Student: The target is a putative transcriptional regulator from Owenweeksia hongkongensis: MVRTGKIKALREQNEMTQEVLADFLNVSQPTYARMESGRQKLRVEQLFLLAHVFRVKPIELIDLSNVL

The starting binder is a nanobody, numbered sequentially along its chain: EVQLQASGGGLVQAGGSLRLSCAASGRTDSTYDMAWFRQAPGKEREFVTAILKRDNGPSYTDSVKGRFTISRDNAKNTVYLEMNSLKPEDTAVYYCATLRFEVDDEGYLEVGVRYWGQGTQVTVSS

Co-folded model of the target and the binder:
């Protein structure tokens, strides 16, 4: 449901660490690492916060390929 | 129930342009979250672009940014996809769809297609 590869690419393009984003989302860095690798889901509010941080529209972080 | 009719496909040479249309009928409320998908031969169907009813602007997959433009005419219940600078890799069946967004009891987003349109073939020759 979430484009975790896009999230990783956006983090790297913005030269941010996983620790910085974990702090922004108020989660541990290992929890963020699981989210970014797709091993843990993101809540809608976390998705919107990431969209805000990366200055993209939330729809760009949603994986629409699975709706097929 | 909403029915979606996609049209405007065809054969065009590389560098050319096409305009696809997706007309919605069946319900009188005309505001939907609309998307275009495409499926190239031998590949999975992929997202191309969307225009949301509560969004200030459309979103596009990276491979079409700057070349494709989605727009909406609410008076006609129609969404358009203007495709410019077409490339052979744009060859696909293009589908329009309405989207459904829901949040489950645990706060996770669930996204689906509510209604699919019939596909329209776009073929770009080199």

Where do they meet?

Tutor: All structures and binding effects here are computed, not measured. The nanobody's CDR3 lies along the target's K41 to V44 and reaches its I59, I62, L64 and V67. CDR2 meets the target's K57 and I59, while the framework covers its L64 and V67 and forms salt bridges with its K6 and E60.

Student: The first trial is F101Y in the binder's CDR3, where the phenylalanine rests on target I59. Which way does predicted binding move?

Tutor: Sharply downward, and the complex can no longer be modelled reliably. Tyrosine adds only a hydroxyl, which probably finds neither room nor a partner on this nonpolar surface.

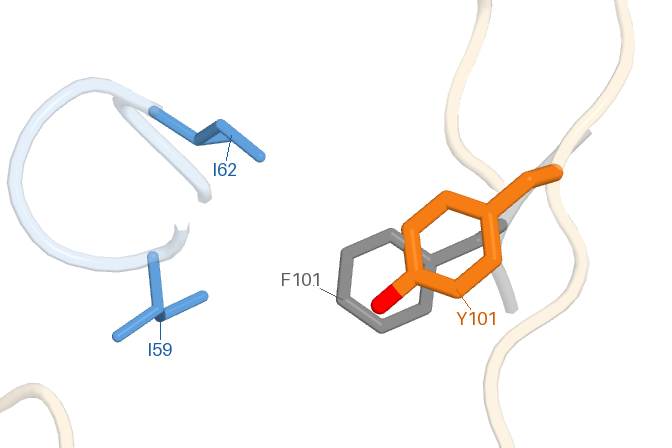
F101Y near target I59 and I62, with the old side chain gray, the new one orange and target residues blue. Each close-up shows one of several predicted models, with close polar atoms joined by dashes; a bond that most other predictions lack is treated as absent in the text.

Student: Next, S59L with V111F. The CDR2 serine grazes target K57, I59 and E60, and the CDR3 valine sits against target M1, I62, L64 and V67. True or false: predicted binding strengthens.

Tutor: False; it weakens, and no dependable binding mode emerges. Both side chains grow, so crowding is plausible, but either could be responsible.

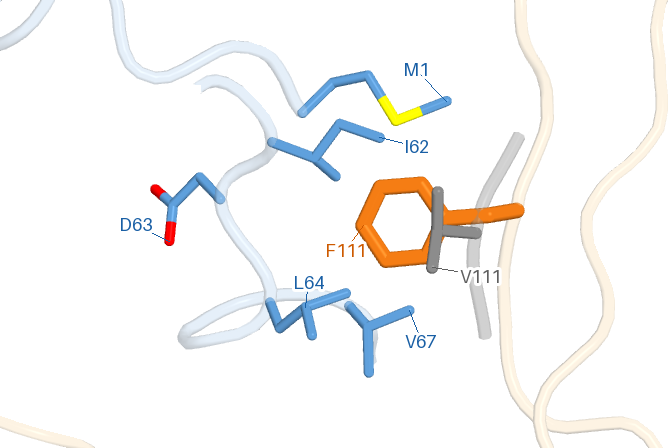
V111F near target M1, I62, L64 and V67.

Student: CDR3's L109 lies against target V44 and I62. Is L109T predicted to improve on the best design so far?

Tutor: No, it is a long step backward, leaving the binder's placement uncertain. Threonine is shorter and more polar, so it probably cannot bridge those two hydrophobic residues.

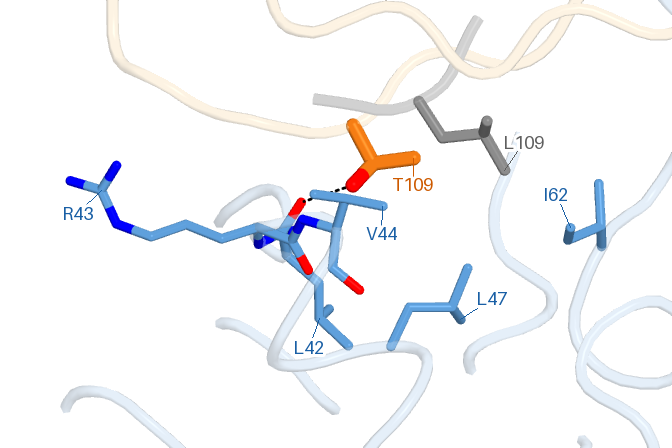
L109T near target V44, L47 and I62.

Student: Now R54A with G112T. CDR2's R54 has no lasting target contact, and CDR3's G112 skims target V67. Does predicted affinity improve?

Tutor: Yes, and both mutations carry forward. A54 stays clear of the target, T112 only brushes V67, and binder F101 leaves target I59. These contacts explain no gain, and neither mutation can take the credit alone.

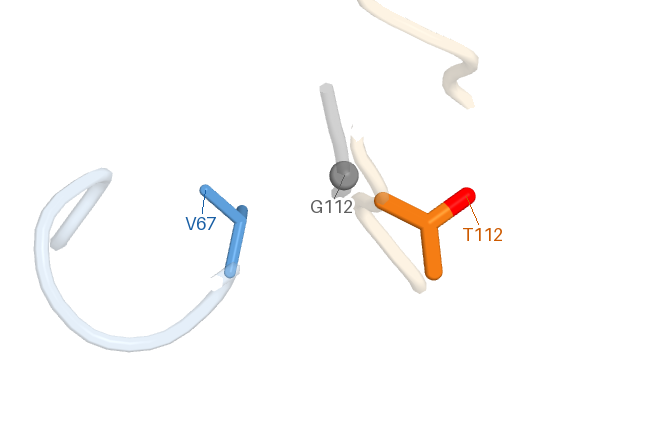
G112T near target V67.

Student: CDR2's L52 leans on target I59. Where does L52S take predicted binding?

Tutor: Upward, so S52 is kept. The serine still contacts I59. Perhaps the leucine is bulkier than this spot needs, and a small side chain lets the loop settle.

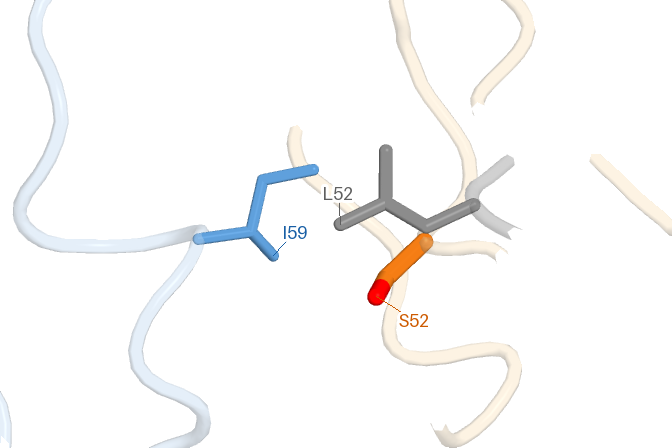
L52S near target I59.

Student: Binder V111 now rests on target V67. True or false: V111L is predicted to bind more tightly.

Tutor: False; binding is far weaker in the prediction, with no trustworthy arrangement of the pair. Leucine is longer and branches farther from the backbone. The space probably favors compact valine, which also fits the setback in the trial containing V111F.

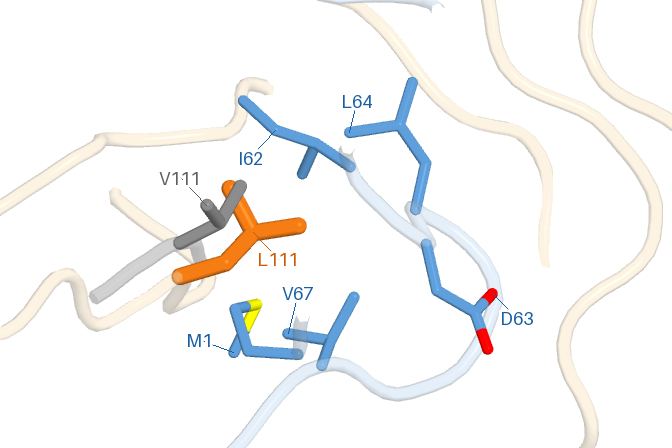
V111L near target M1, I62, L64 and V67.

Student: Take S52M with V103D. Binder S52 contacts target I59, and CDR3's V103 contacts target V44. Is this a predicted improvement?

Tutor: No, a large step backward, and the binder's position is unresolved. Aspartate brings charge to a hydrophobic contact, while methionine restores bulk at 52. Either could hurt.

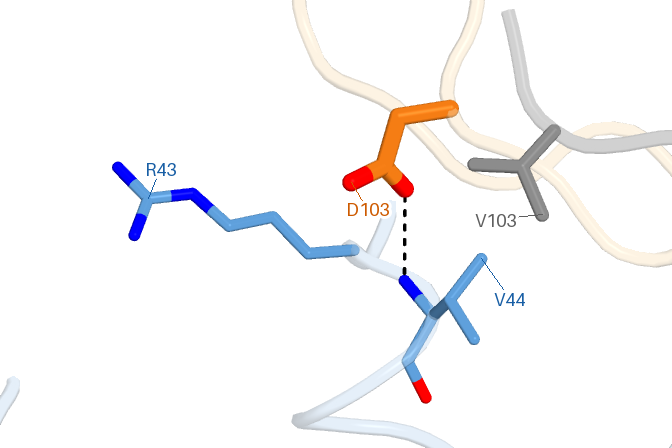
V103D near target R43 and V44.

Student: CDR3's E110 makes no consistent target contact. Does E110L raise the expected affinity?

Tutor: No, it holds steady, and E110 stays. The leucine does not engage the target either. Target L68 trades contacts with binder F37, R45 and W116 for packing and a backbone hydrogen bond with binder V113, an exchange that may cancel out.

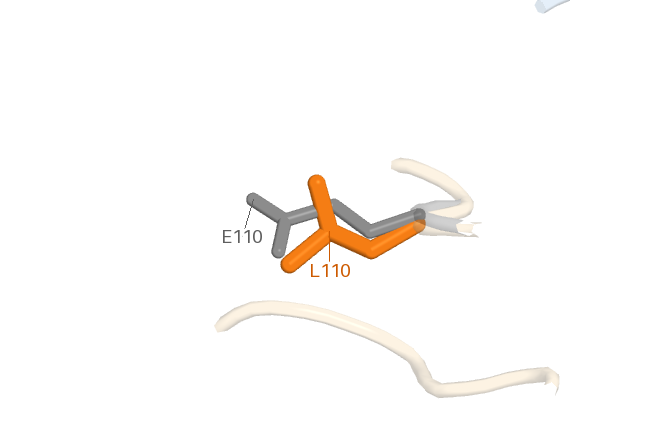
E110L, with no target residue close enough to draw.

Student: Binder F101 now sits against target I62. Which direction does predicted binding go with F101V?

Tutor: Steeply down, without a reliable model of the complex. Valine is hydrophobic but probably too short to replace the ring. Together with tyrosine's result, this suggests a need for both size and a nonpolar tip.

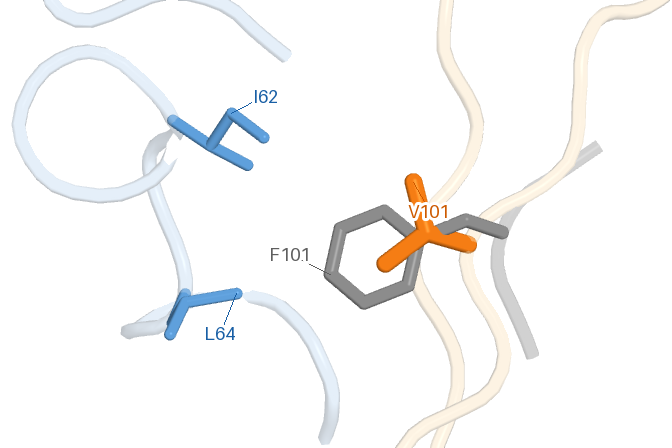
F101V near target I62 and L64.

Student: Next, D55G with Y108T. CDR2's D55 lightly touches target K57 and P58, and CDR3's Y108 lies across target K41, L42 and R43. True or false: modelled binding improves.

Tutor: False; it gets much weaker, and no clear binding mode remains. Threonine cannot cover the long lysine and arginine side chains as a ring can, and glycine removes a negative charge near K57 and may loosen CDR2. The two effects cannot be separated.

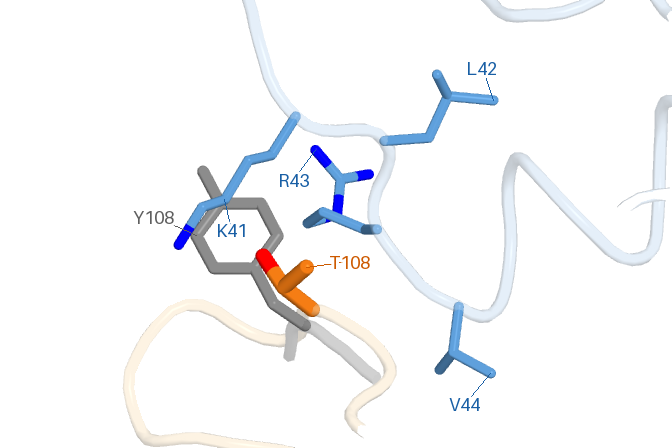
Y108T near target K41, L42 and R43.

Student: Binder S59 now fits against target I59. Is S59G predicted to beat the best design so far?

Tutor: No, it falls far behind. Glycine only grazes target I59 and E60. Losing the side chain probably leaves a gap and makes the backbone more flexible.

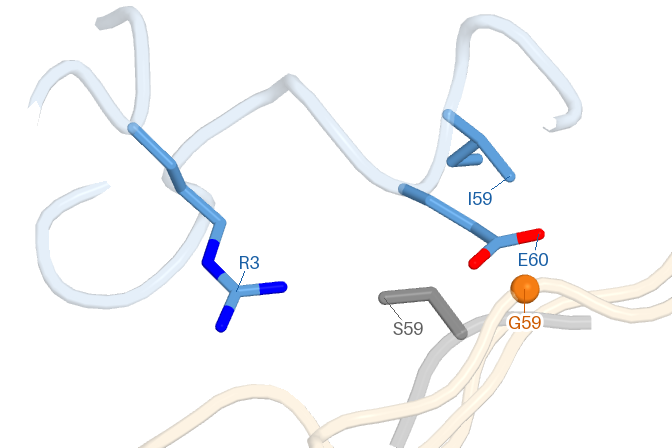
S59G near target R3, I59 and E60.

Student: And S59R, replacing that same serine against target I59? Does predicted affinity rise?

Tutor: No, it drops steeply. The arginine contacts target R3 and I59 and hydrogen-bonds to the backbone of target I59 and I62. Binder N56 also gains a hydrogen bond with target K57, and binder V113 meets target V67. But the new positive charge lies close to R3, and repulsion or crowding may outweigh those additions.

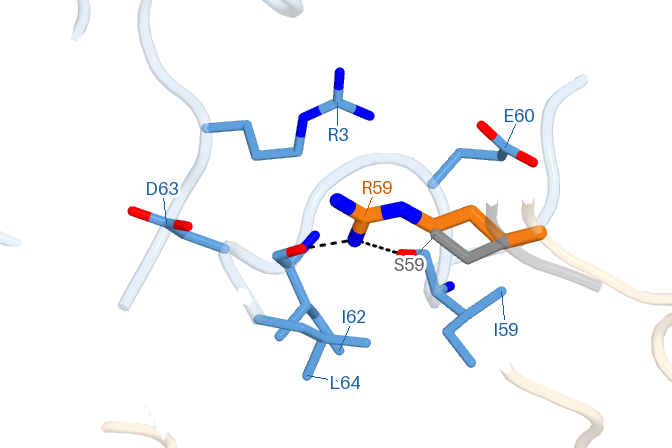
S59R near target R3, I59, E60 and I62.

Student: Now A50L with V111I. CDR2's A50 just reaches target I59 and L64, and binder V111 rests on target V67. Which way does predicted binding shift?

Tutor: Downward. L50 presses on target I59 and L64, and I111 on target M1, L64 and V67. However, binder L99 loses target L64, binder F101 loses target I62, and binder K65 moves from near target K6 to near target R3. The added bulk, from either mutation, may displace existing packing.

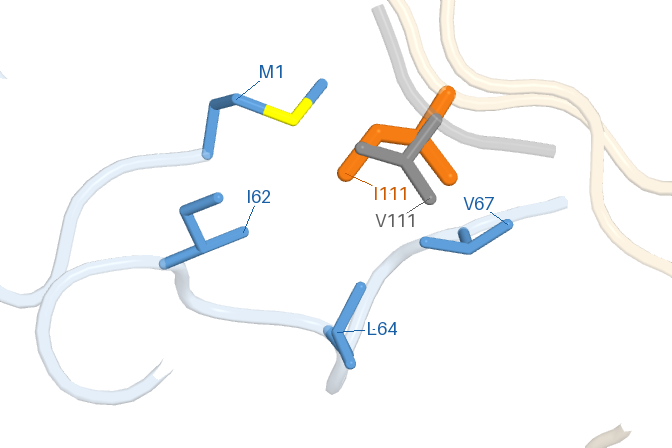
V111I near target M1, I62, L64 and V67.

Student: The binder's P58, in CDR2, has only glancing contact with target I59 and E60. True or false: P58T strengthens predicted binding.

Tutor: True, and T58 carries forward. It touches the same residues just as lightly, and binder K65 comes near the like-charged target R3, so contacts do not explain the gain. Removing proline's backbone constraint may help.

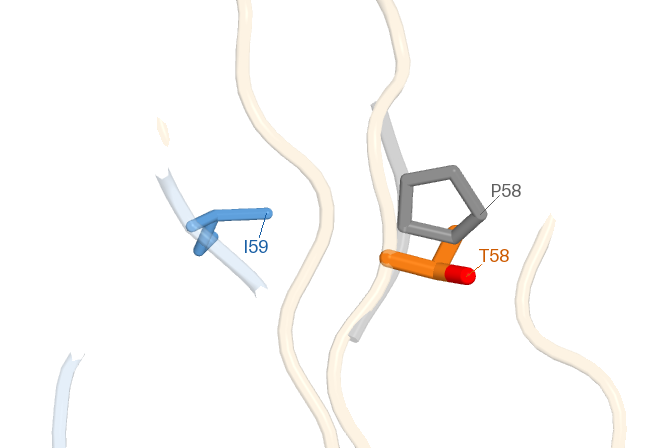
P58T near target I59.

Student: Back to binder L109, against target V44 and I62. Is L109F a predicted improvement?

Tutor: No, a step backward, although the ring keeps both contacts and adds target L47 and F48. With threonine also losing, leucine appears to match the size and shape of this hydrophobic spot best.

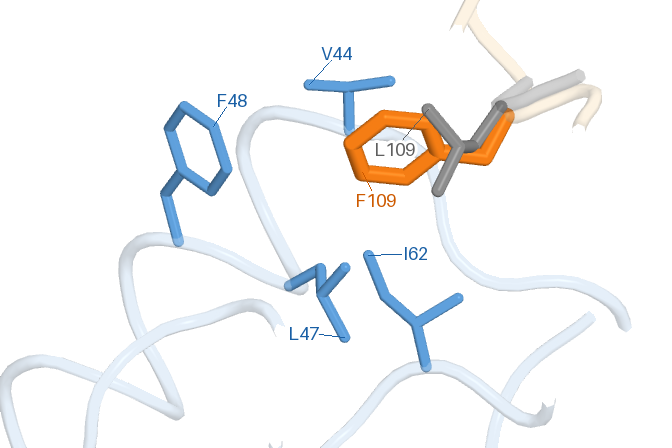
L109F near target V44, L47, F48 and I62.

Student: CDR2's N56 brushes target K57. Does N56G improve the computed affinity?

Tutor: No, it is steady, so N56 stays. Glycine gives up that light contact, which apparently contributes little.

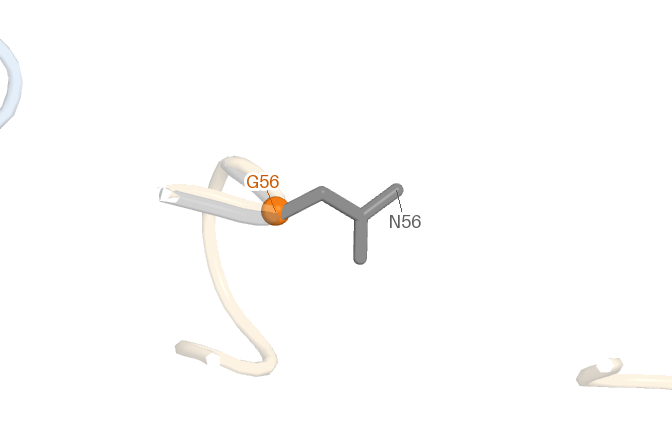
N56G, with no target residue close enough to draw.

Student: CDR1's Y32 has no persistent target contact. Where does predicted binding go with Y32S?

Tutor: Nowhere; it stays flat, and Y32 is retained. Serine also misses the target, so the ring seems dispensable for this interface.

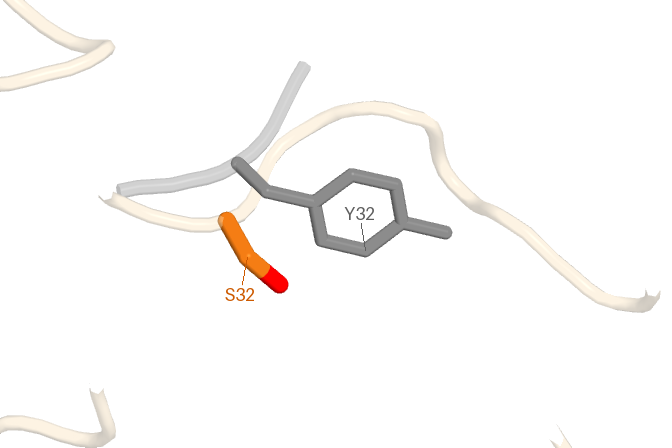
Y32S, with no target residue close enough to draw.

Student: Its neighbor T31 is also off the interface. True or false: T31V strengthens predicted binding.

Tutor: False; it is essentially unchanged, and T31 stays. Swapping a hydroxyl for a methyl creates no contact, probably because CDR1 lies away from the site.

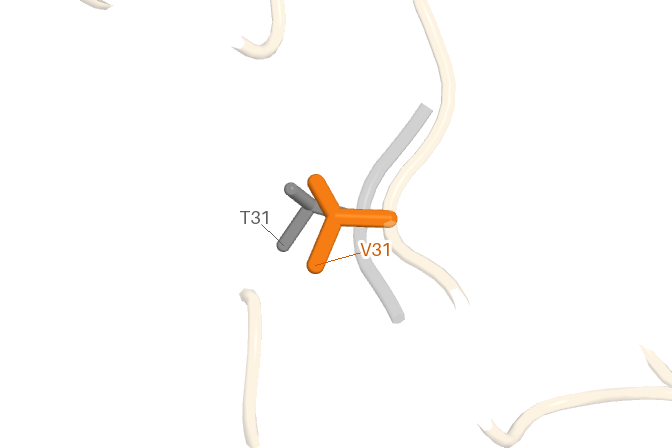
T31V, with no target residue close enough to draw.

Student: Binder Y108 spans target K41, L42 and R43. Is Y108F predicted to be better than the best design so far?

Tutor: No, roughly equal, so Y108 remains. Phenylalanine covers the same residues, suggesting that the ring provides the packing and the hydroxyl adds little.

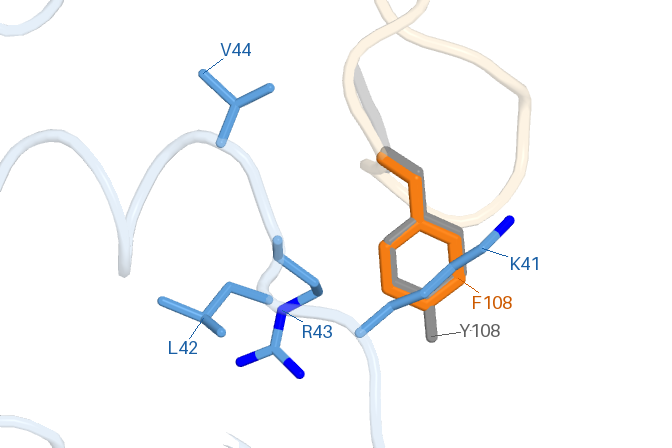
Y108F near target K41, L42 and R43.

Student: Which design is best overall?

Tutor: The one carrying L52S, R54A, P58T and G112T. It is predicted to bind far better than the start, with a confidently modelled interface: EVQLQASGGGLVQAGGSLRLSCAASGRTDSTYDMAWFRQAPGKEREFVTAISKADNGTSYTDSVKGRFTISRDNAKNTVYLEMNSLKPEDTAVYYCATLRFEVDDEGYLEVTVRYWGQGTQVTVSS

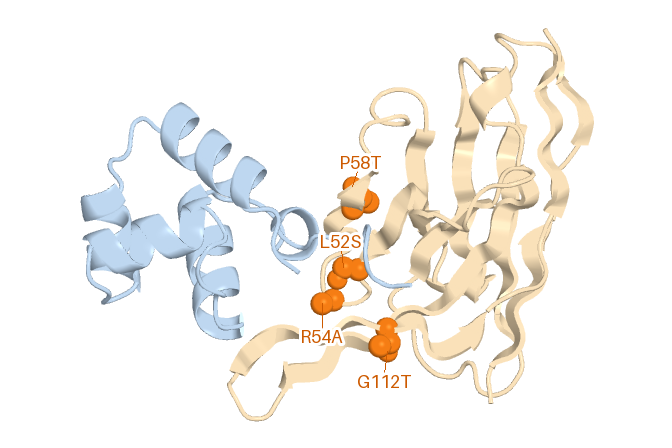
The final complex, with the target pale blue, the binder pale orange and side chains that differ from the start as orange spheres.

Student: So what does this target want from a binder?

Tutor: The predictions favor closely fitted hydrophobic side chains in CDR3: phenylalanine at 101 against target I62, leucine at 109 against target V44 and I62, and valine at 111 against target M1, L64 and V67. Valine at 103 on target V44 and an aromatic ring at 108 over target K41 to R43 also look useful, though their losses come only in paired mutations.

Around this core, binder E106 and G107 make hydrogen bonds involving the backbone with target R43 and V44, and binder D55 with target K57. Binder D62 forms a salt bridge with target R3. Binder F47 and L99 cover target L64, while binder F37, R45 and W116 surround target L68.

In CDR2, the predictions favor serine at 52 and 59, beside target I59, and threonine over proline at 58. Binder positions 31, 32, 56 and 110 tolerate the substitutions tried. The predictions argue against polar or smaller replacements at 101 and 109, extra bulk at 109 and 111, and either glycine or arginine at 59. On this target, a larger side chain can add contacts and still lower the expected affinity.